# Reshaping a minibinder for a Sulfitobacter ferritin-like protein

Our target was a ferritin-like domain-containing protein from Sulfitobacter, possibly a single domain of it. The site was a largely helical surface, with many charged side chains around a few nonpolar ones.

Target sequence: MQVISFNEMYISELQEARSFEAQLIRALPDMIAKAGDPDLKQALKTHQSETRGHLEHVTEILRRHEASLEEHKDHSMERLLSEADKWADMIEDRDQRDAGIIASAQRIEHYEMAVYGTLAAWAKQLGLGEDEKDLRAILTEEQAADKKLTMLAEKEINPSAT

Starting minibinder, 94 residues: DAERYALLREFRRFLIELENGNYDKIDEAFIAFYKIYEDADDNGDEGDDEEYQAKLKKIRDLLDRLFDHPGDDRAQDRIIDMIDIVDELLEDAQ

Folding the sequences together gives this model.
Amino acid sequence: MQVISFNEMYISELQEARSFEAQLIRALPDMIAKAGDPDLKQALKTHQSETRGHLEHVTEILRRHEASLEEHKDHSMERLLSEADKWADMIEDRDQRDAGIIASAQRIEHYEMAVYGTLAAWAKQLGLGEDEKDLRAILTEEQAADKKLTMLAEKEINPSAT
Amino acid sequence: DAERYALLREFRRFLIELENGNYDKIDEAFIAFYKIYEDADDNGDEGDDEEYQAKLKKIRDLLDRLFDHPGDDRAQDRIIDMIDIVDELLEDAQ
């Protein structure tokens, strides 16, 4: 697709967000299985439920715009997830592997925060108040997930890995 | 159990929508399935049998392909195959 308007930029980014949420939903079960620390497992499981909700909301926004649900693959998320798998497979020590899983998960969260922050700002510029509200709610959840991972890393996981 | 049965019925309802040509329900089907898959993953270490897990993995592979390629010539075959597997799971749950 050639993007020829600001609205088409917004829709294209939403379609890629749909892609990256679906990719994360697919990847989370394996990531959780590889996590050793029970608190880390639980944080990732809580995020599974949030991620399903994020896909649902993005889909609702796209439907309001009568936008295509055909494939608009997000290649950035694909590469982030591939890198996460590489790190998890490369690290033998359980505690060090958990630190690596958090590092990978936080890179993913920050990518999503960047995308949702951009989408919310574009929705505001386009006068799409309902969209903006939904996107900022998603952004808040991503920020909370990132903060929880930082807390686990600093207070529990990184000390055990060193 | 009753919660698993309810989730399977919800997923089946969305699959029937897709079979009837309501393809804009693909994301709802995907979400409904991953509720089941994630629930089984949470409990599978303690009680799920290997046959249940294998059937869920078959549905996952079909659904992931359908989600990525909903206009594919094989889309209806994938939907029908998933409905058949879900019906087996529902029958086993009774």

Every structure and binding effect described here was computed, and none was measured.

The binder's second and third helices lay against the target's A22, I25, P29 and L55 and the surrounding R18, R26, K45, R52 and R63. Each mutant was built on, and compared with, the best design up to that point, the baseline.

## G44→P

The binder's G44, in helix 2, made no lasting contact with the target. Proline there was predicted to be very harmful. It made no contact either, and nearby binder D42 no longer rested against target K45. Proline lacks a backbone NH and restricts the chain's shape, so it may have distorted the helix.

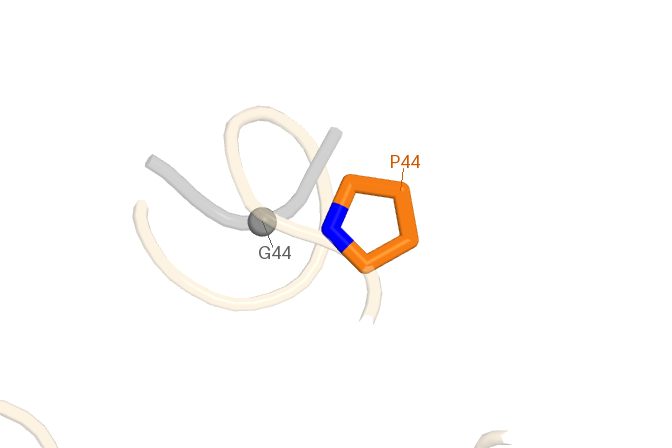
G44→P, with no target residue near enough to draw; close-ups show old side chains in gray, new ones in orange and target residues in blue. Here and below, any dashes link polar atoms that lie close in one sampled model; the text follows the consensus of the predictions, so the two can differ.

## F67→N

In binder helix 3, F67 lay against target R18 and A22. With asparagine, predicted affinity was far lower, and the mutant could not be placed reliably on the target. A small polar side chain probably could not cover the surface that the ring had covered.

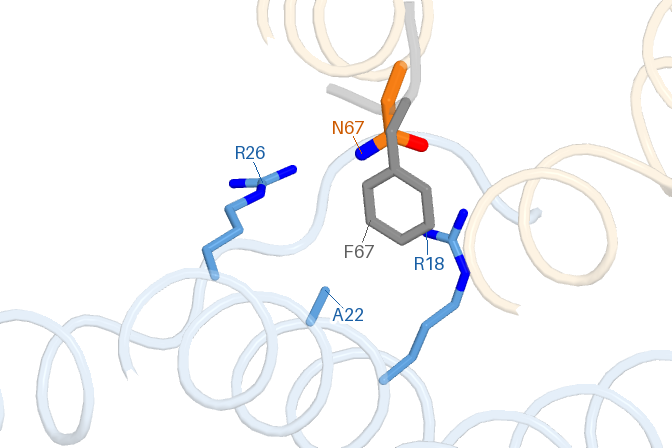
F67→N laid onto the earlier design's pose, with target R18, A22 and R26.

## E38→Q

Binder E38, in helix 2, touched target Q48 and formed a salt bridge with R52. Removing its charge was predicted to be harmless, though no improvement, so the baseline stayed. Glutamine touched target P29 and Q48 and hydrogen-bonded to Q48, perhaps making up for the lost bridge.

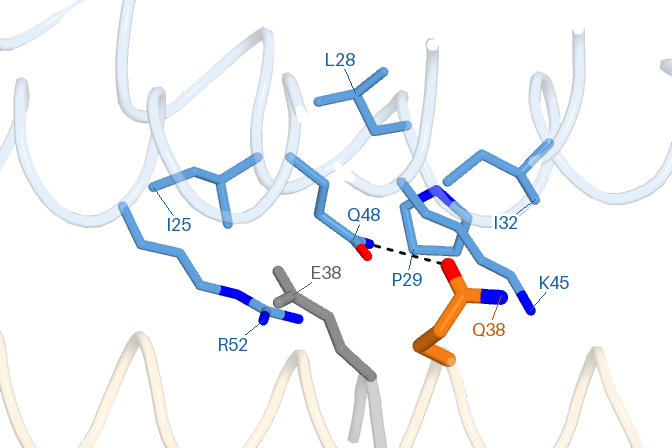
E38→Q, with target residues including P29, Q48 and R52.

## Y37→R + D42→Q

Along the same helix, Y37 rested on target P29, and D42 paired with target K45. Together, these substitutions were expected to reduce affinity sharply. No dependable bound arrangement emerged. Losing an acid and adding a base could be costly near so many positive residues, as could losing the ring, but the effects could not be separated.

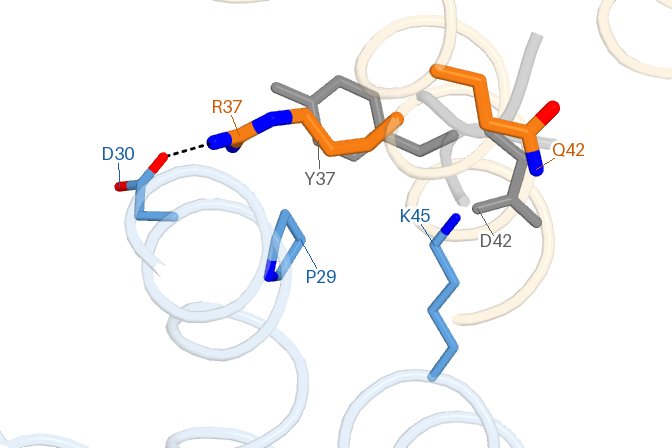
Y37→R + D42→Q, with target P29, D30 and K45.

## F67→Y

This mutant added a hydroxyl to the binder ring that lay on target R18 and A22. The substitution was predicted to be helpful, and it entered the baseline. Tyrosine kept those contacts and added a hydrogen bond to R18. Taken with the asparagine result, this suggested that polarity was useful here as long as the ring remained.

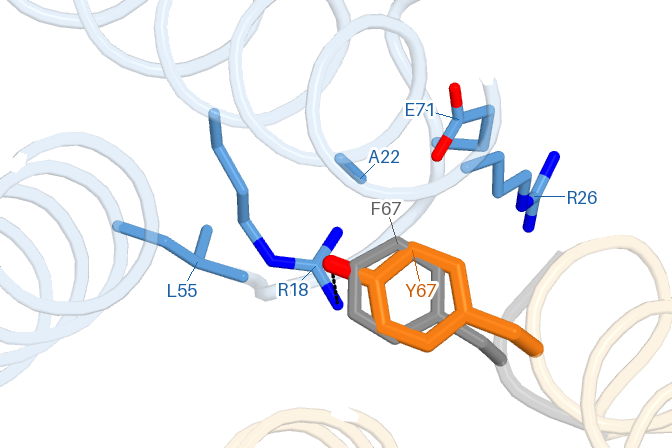
F67→Y, with target residues including R18, A22 and R26.

## D27→I

Binder D27, in helix 2, sat against target R18 and T59, forming a salt bridge with the arginine and a hydrogen bond with the threonine. Isoleucine was expected to hurt binding and was dropped. It touched target R18, L55, T59 and L69, but could make neither polar bond, and binder Y67 no longer lay against R18. Broader nonpolar contact apparently did not repay those losses.

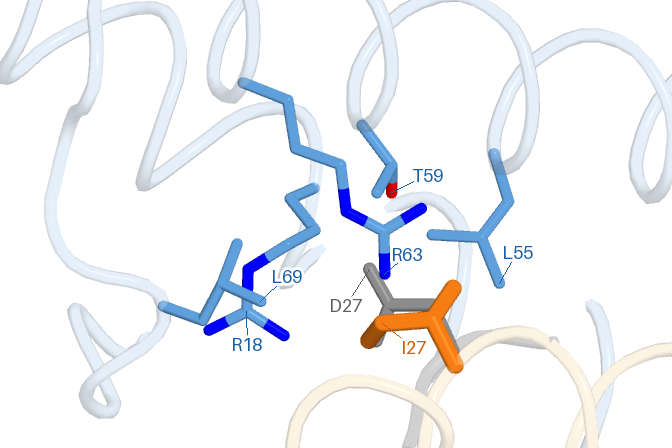
D27→I, with target R18, L55, T59, R63 and L69.

## I31→S + R60→K

The binder's I31, in helix 2, nestled against target L55 and E56, while R60, in helix 3, hydrogen-bonded to the backbone of target R26. Predicted affinity was much lower for this pair. Serine only grazed target R52, and lysine held no stable contact. Lost nonpolar bulk, the lost hydrogen bond, or both could have been responsible.

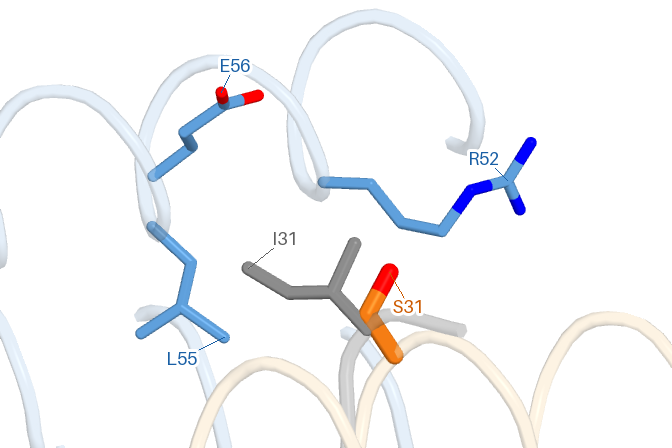
I31→S, with target R52, L55 and E56.

## I26→E + D27→Q

In binder helix 2, I26 just brushed target R18, beside D27 and its bonds to R18 and T59. The combination was predicted to be severely harmful. Its position on the target was uncertain, leaving no contacts to interpret. Perhaps an acid moved one place along could not replace the aspartate, or I26 had been supporting the binder's own fold.

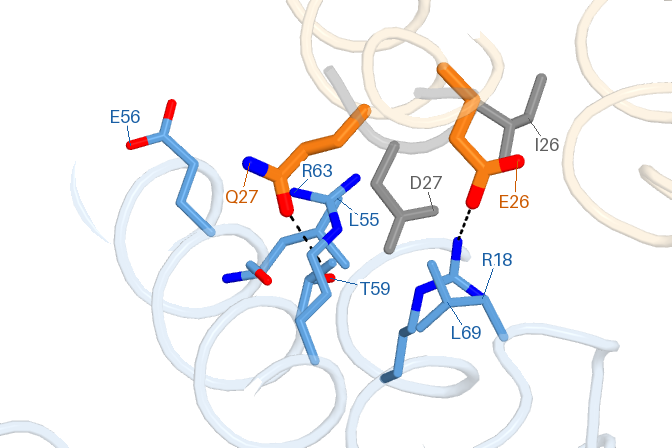
I26→E + D27→Q, with target residues including R18, T59 and R63.

## F30→L + E38→Q

Binder F30, in helix 2, covered target A22, I25, R26 and L55, while E38 touched target Q48 and paired with R52. This mutant was expected to enhance affinity and became the baseline, with both substitutions carried forward.

Leucine kept only the A22 and R26 contacts, while binder D27 reached target L55 and binder Y34 reached target P29. Glutamine now hydrogen-bonded to target Q48, S49, R52 and the backbone of K45. The smaller leucine may have let the helix settle so that those bonds could form. However, E38→Q alone had made little predicted difference on the earlier baseline, and F30→L was never tried alone, so the gain could be assigned only to the pair.

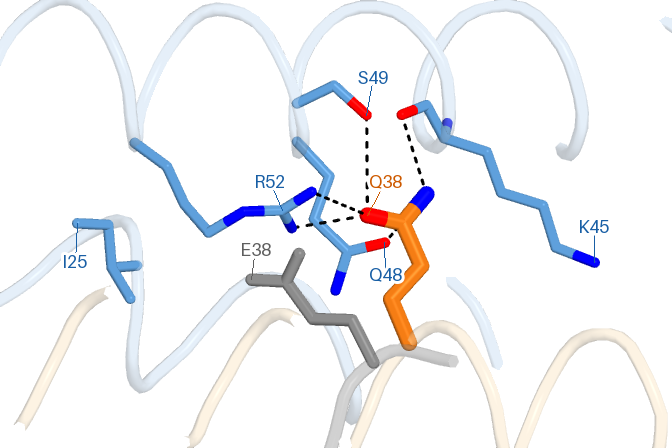
E38→Q, with target I25, K45, Q48, S49 and R52.

## R9→K + V86→A

Neither R9 in binder helix 1 nor V86 in helix 4 engaged the target. Predicted affinity hardly moved, and the pair was not kept. The new residues also stayed clear of the target, which probably explained the tolerance.

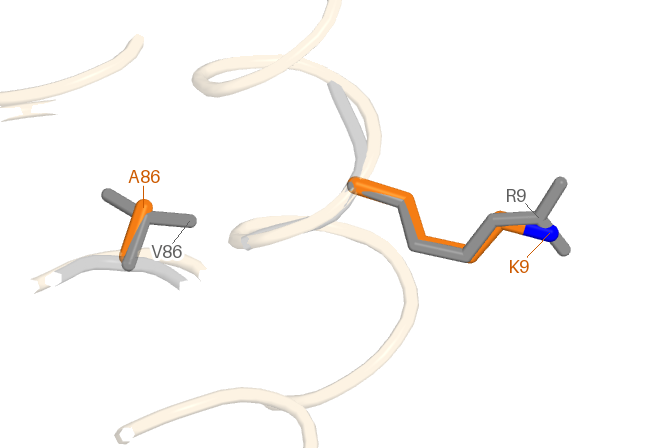
R9→K + V86→A, with no target residue near enough to draw.

## Q53→M

Binder Q53, in helix 3, had no regular partner on the target. Methionine was predicted to be harmless and was not adopted. It found no partner either. A salt bridge between binder D41 and target K45 disappeared, suggesting that this bridge was dispensable.

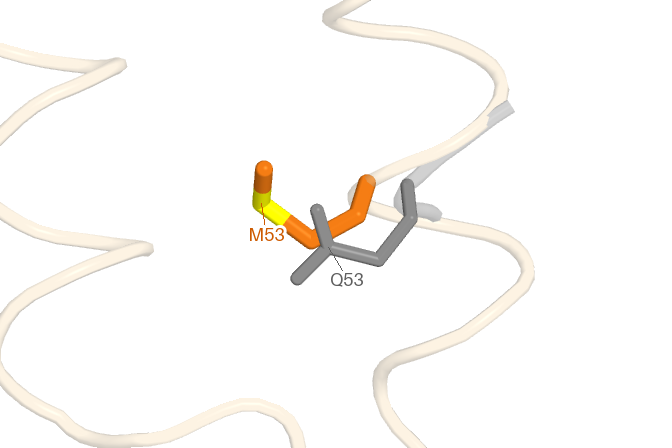
Q53→M, with no target residue within drawing range.

## E46→D

E46 belonged to binder helix 2 but made no sustained target contact. Shortening it was expected neither to help nor to hurt, so the baseline stood. Aspartate kept the charge and likewise stayed out of the interface.

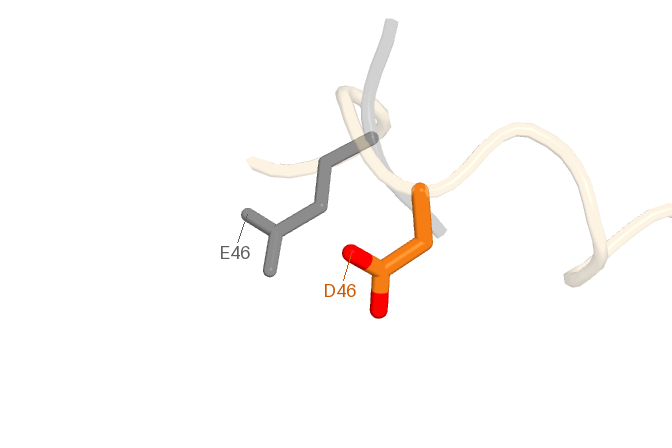
E46→D, with no target residue close enough to show.

## D1→S

The binder's first residue, D1, lay in a loop outside the interface. Serine left predicted affinity essentially unchanged and was not retained. It made no contact, so the lost charge presumably mattered little to the target.

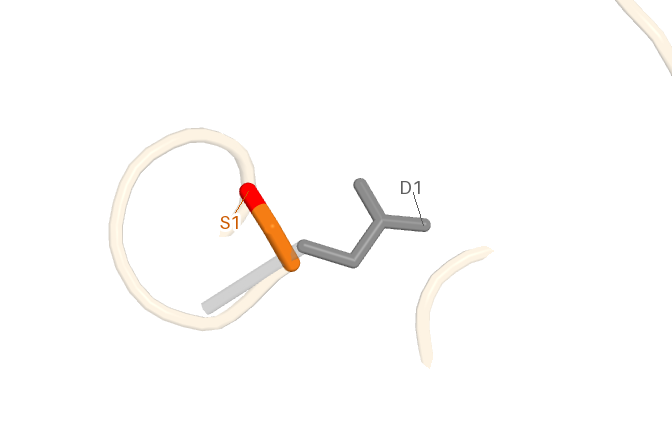
D1→S, with no target residue near enough to appear.

## D27→E

Binder D27 now touched target R18, L55 and T59, still with its salt bridge and hydrogen bond. With the longer acid, predicted affinity was lower. Glutamate kept the bridge to R18 and still touched T59, but lost the T59 hydrogen bond and the L55 contact. Charge alone seemed insufficient: like isoleucine, it failed to reproduce aspartate's bonding to both R18 and T59.

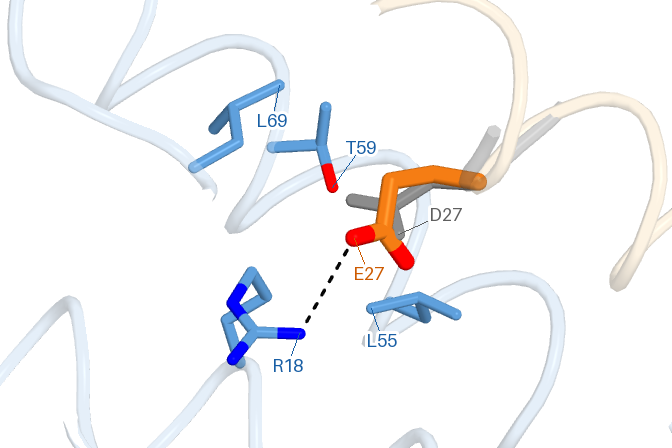
D27→E, with target R18, L55, T59 and L69.

## I26→L + L30→K

Binder I26 made glancing contact with target R18, and L30 lay on target A22 and R26. These substitutions were expected to hurt binding badly. No trustworthy complex was obtained. A lysine pressed between an alanine and an arginine would plausibly be unfavorable, although the change at position 26 could also have contributed.

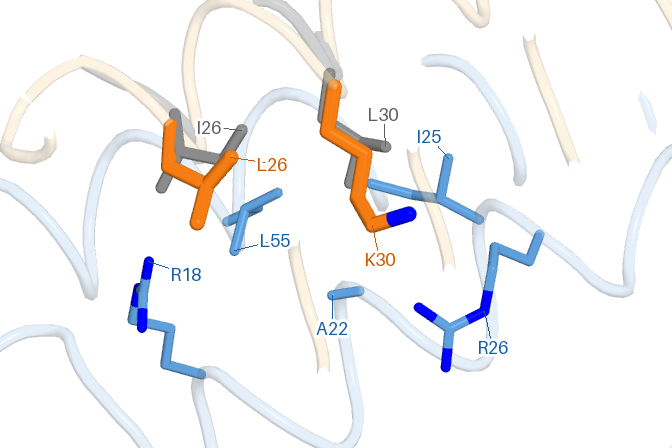
I26→L + L30→K, with target R18, A22, I25, R26 and L55.

## Q38→H

Binder Q38 hydrogen-bonded to target Q48, S49, R52 and the K45 backbone. Histidine was predicted to be harmful, and glutamine stayed. The ring made no persistent contact, and binder D41 lost its bridge to target K45. It probably lacked the reach and flexibility that let both glutamate and glutamine engage this patch.

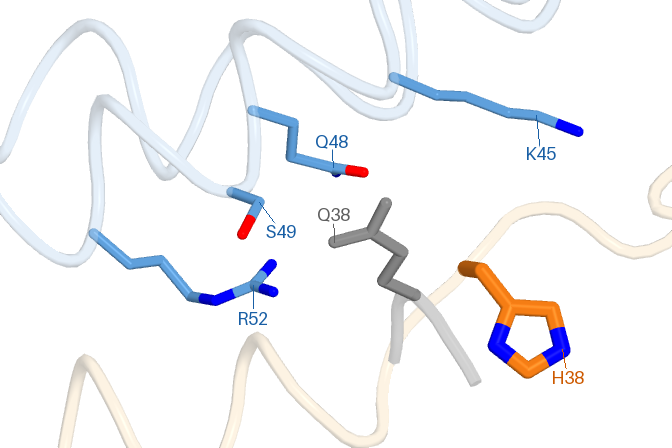
Q38→H, with target K45, Q48, S49 and R52.

## The resulting design

The best design carried F30→L + E38→Q + F67→Y. Its predicted affinity was higher than that of the starting binder, and its interface was modelled with confidence.

Final sequence: DAERYALLREFRRFLIELENGNYDKIDEALIAFYKIYQDADDNGDEGDDEEYQAKLKKIRDLLDRLYDHPGDDRAQDRIIDMIDIVDELLEDAQ

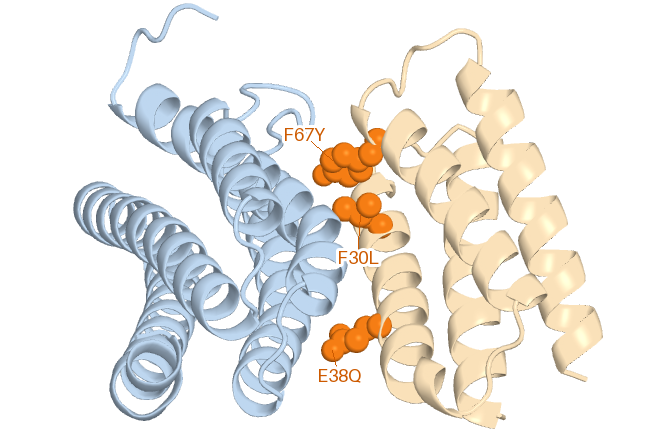
The final complex, with the target in pale blue, the binder in pale orange and the changed side chains as orange spheres.

## What this target wanted from a binder

The predictions favored an interface carried by binder helices 2 and 3. Position 27 did best as aspartate, bonding to target R18 and T59. Position 67 favored an aromatic ring over target A22, especially tyrosine with its hydrogen bond to R18. Nonpolar leucine at 30, beside target A22 and R26, worked together with glutamine at 38, facing target Q48, S49 and R52.

Binder I26, I31, Y37, D42 and R60 looked worth keeping, although they were changed only in paired substitutions. Binder Y34 lay on target I25, R26 and P29, and the acids E28, D64 and D68 paired with target arginines, but these were untested.

The predictions argued against proline at binder position 44, asparagine at 67, histidine at 38, and a longer or nonpolar replacement at 27. They also argued, less directly, against lysine at 30, serine at 31 and arginine at 37. Apart from the proline, substitutions outside the interface made little predicted difference.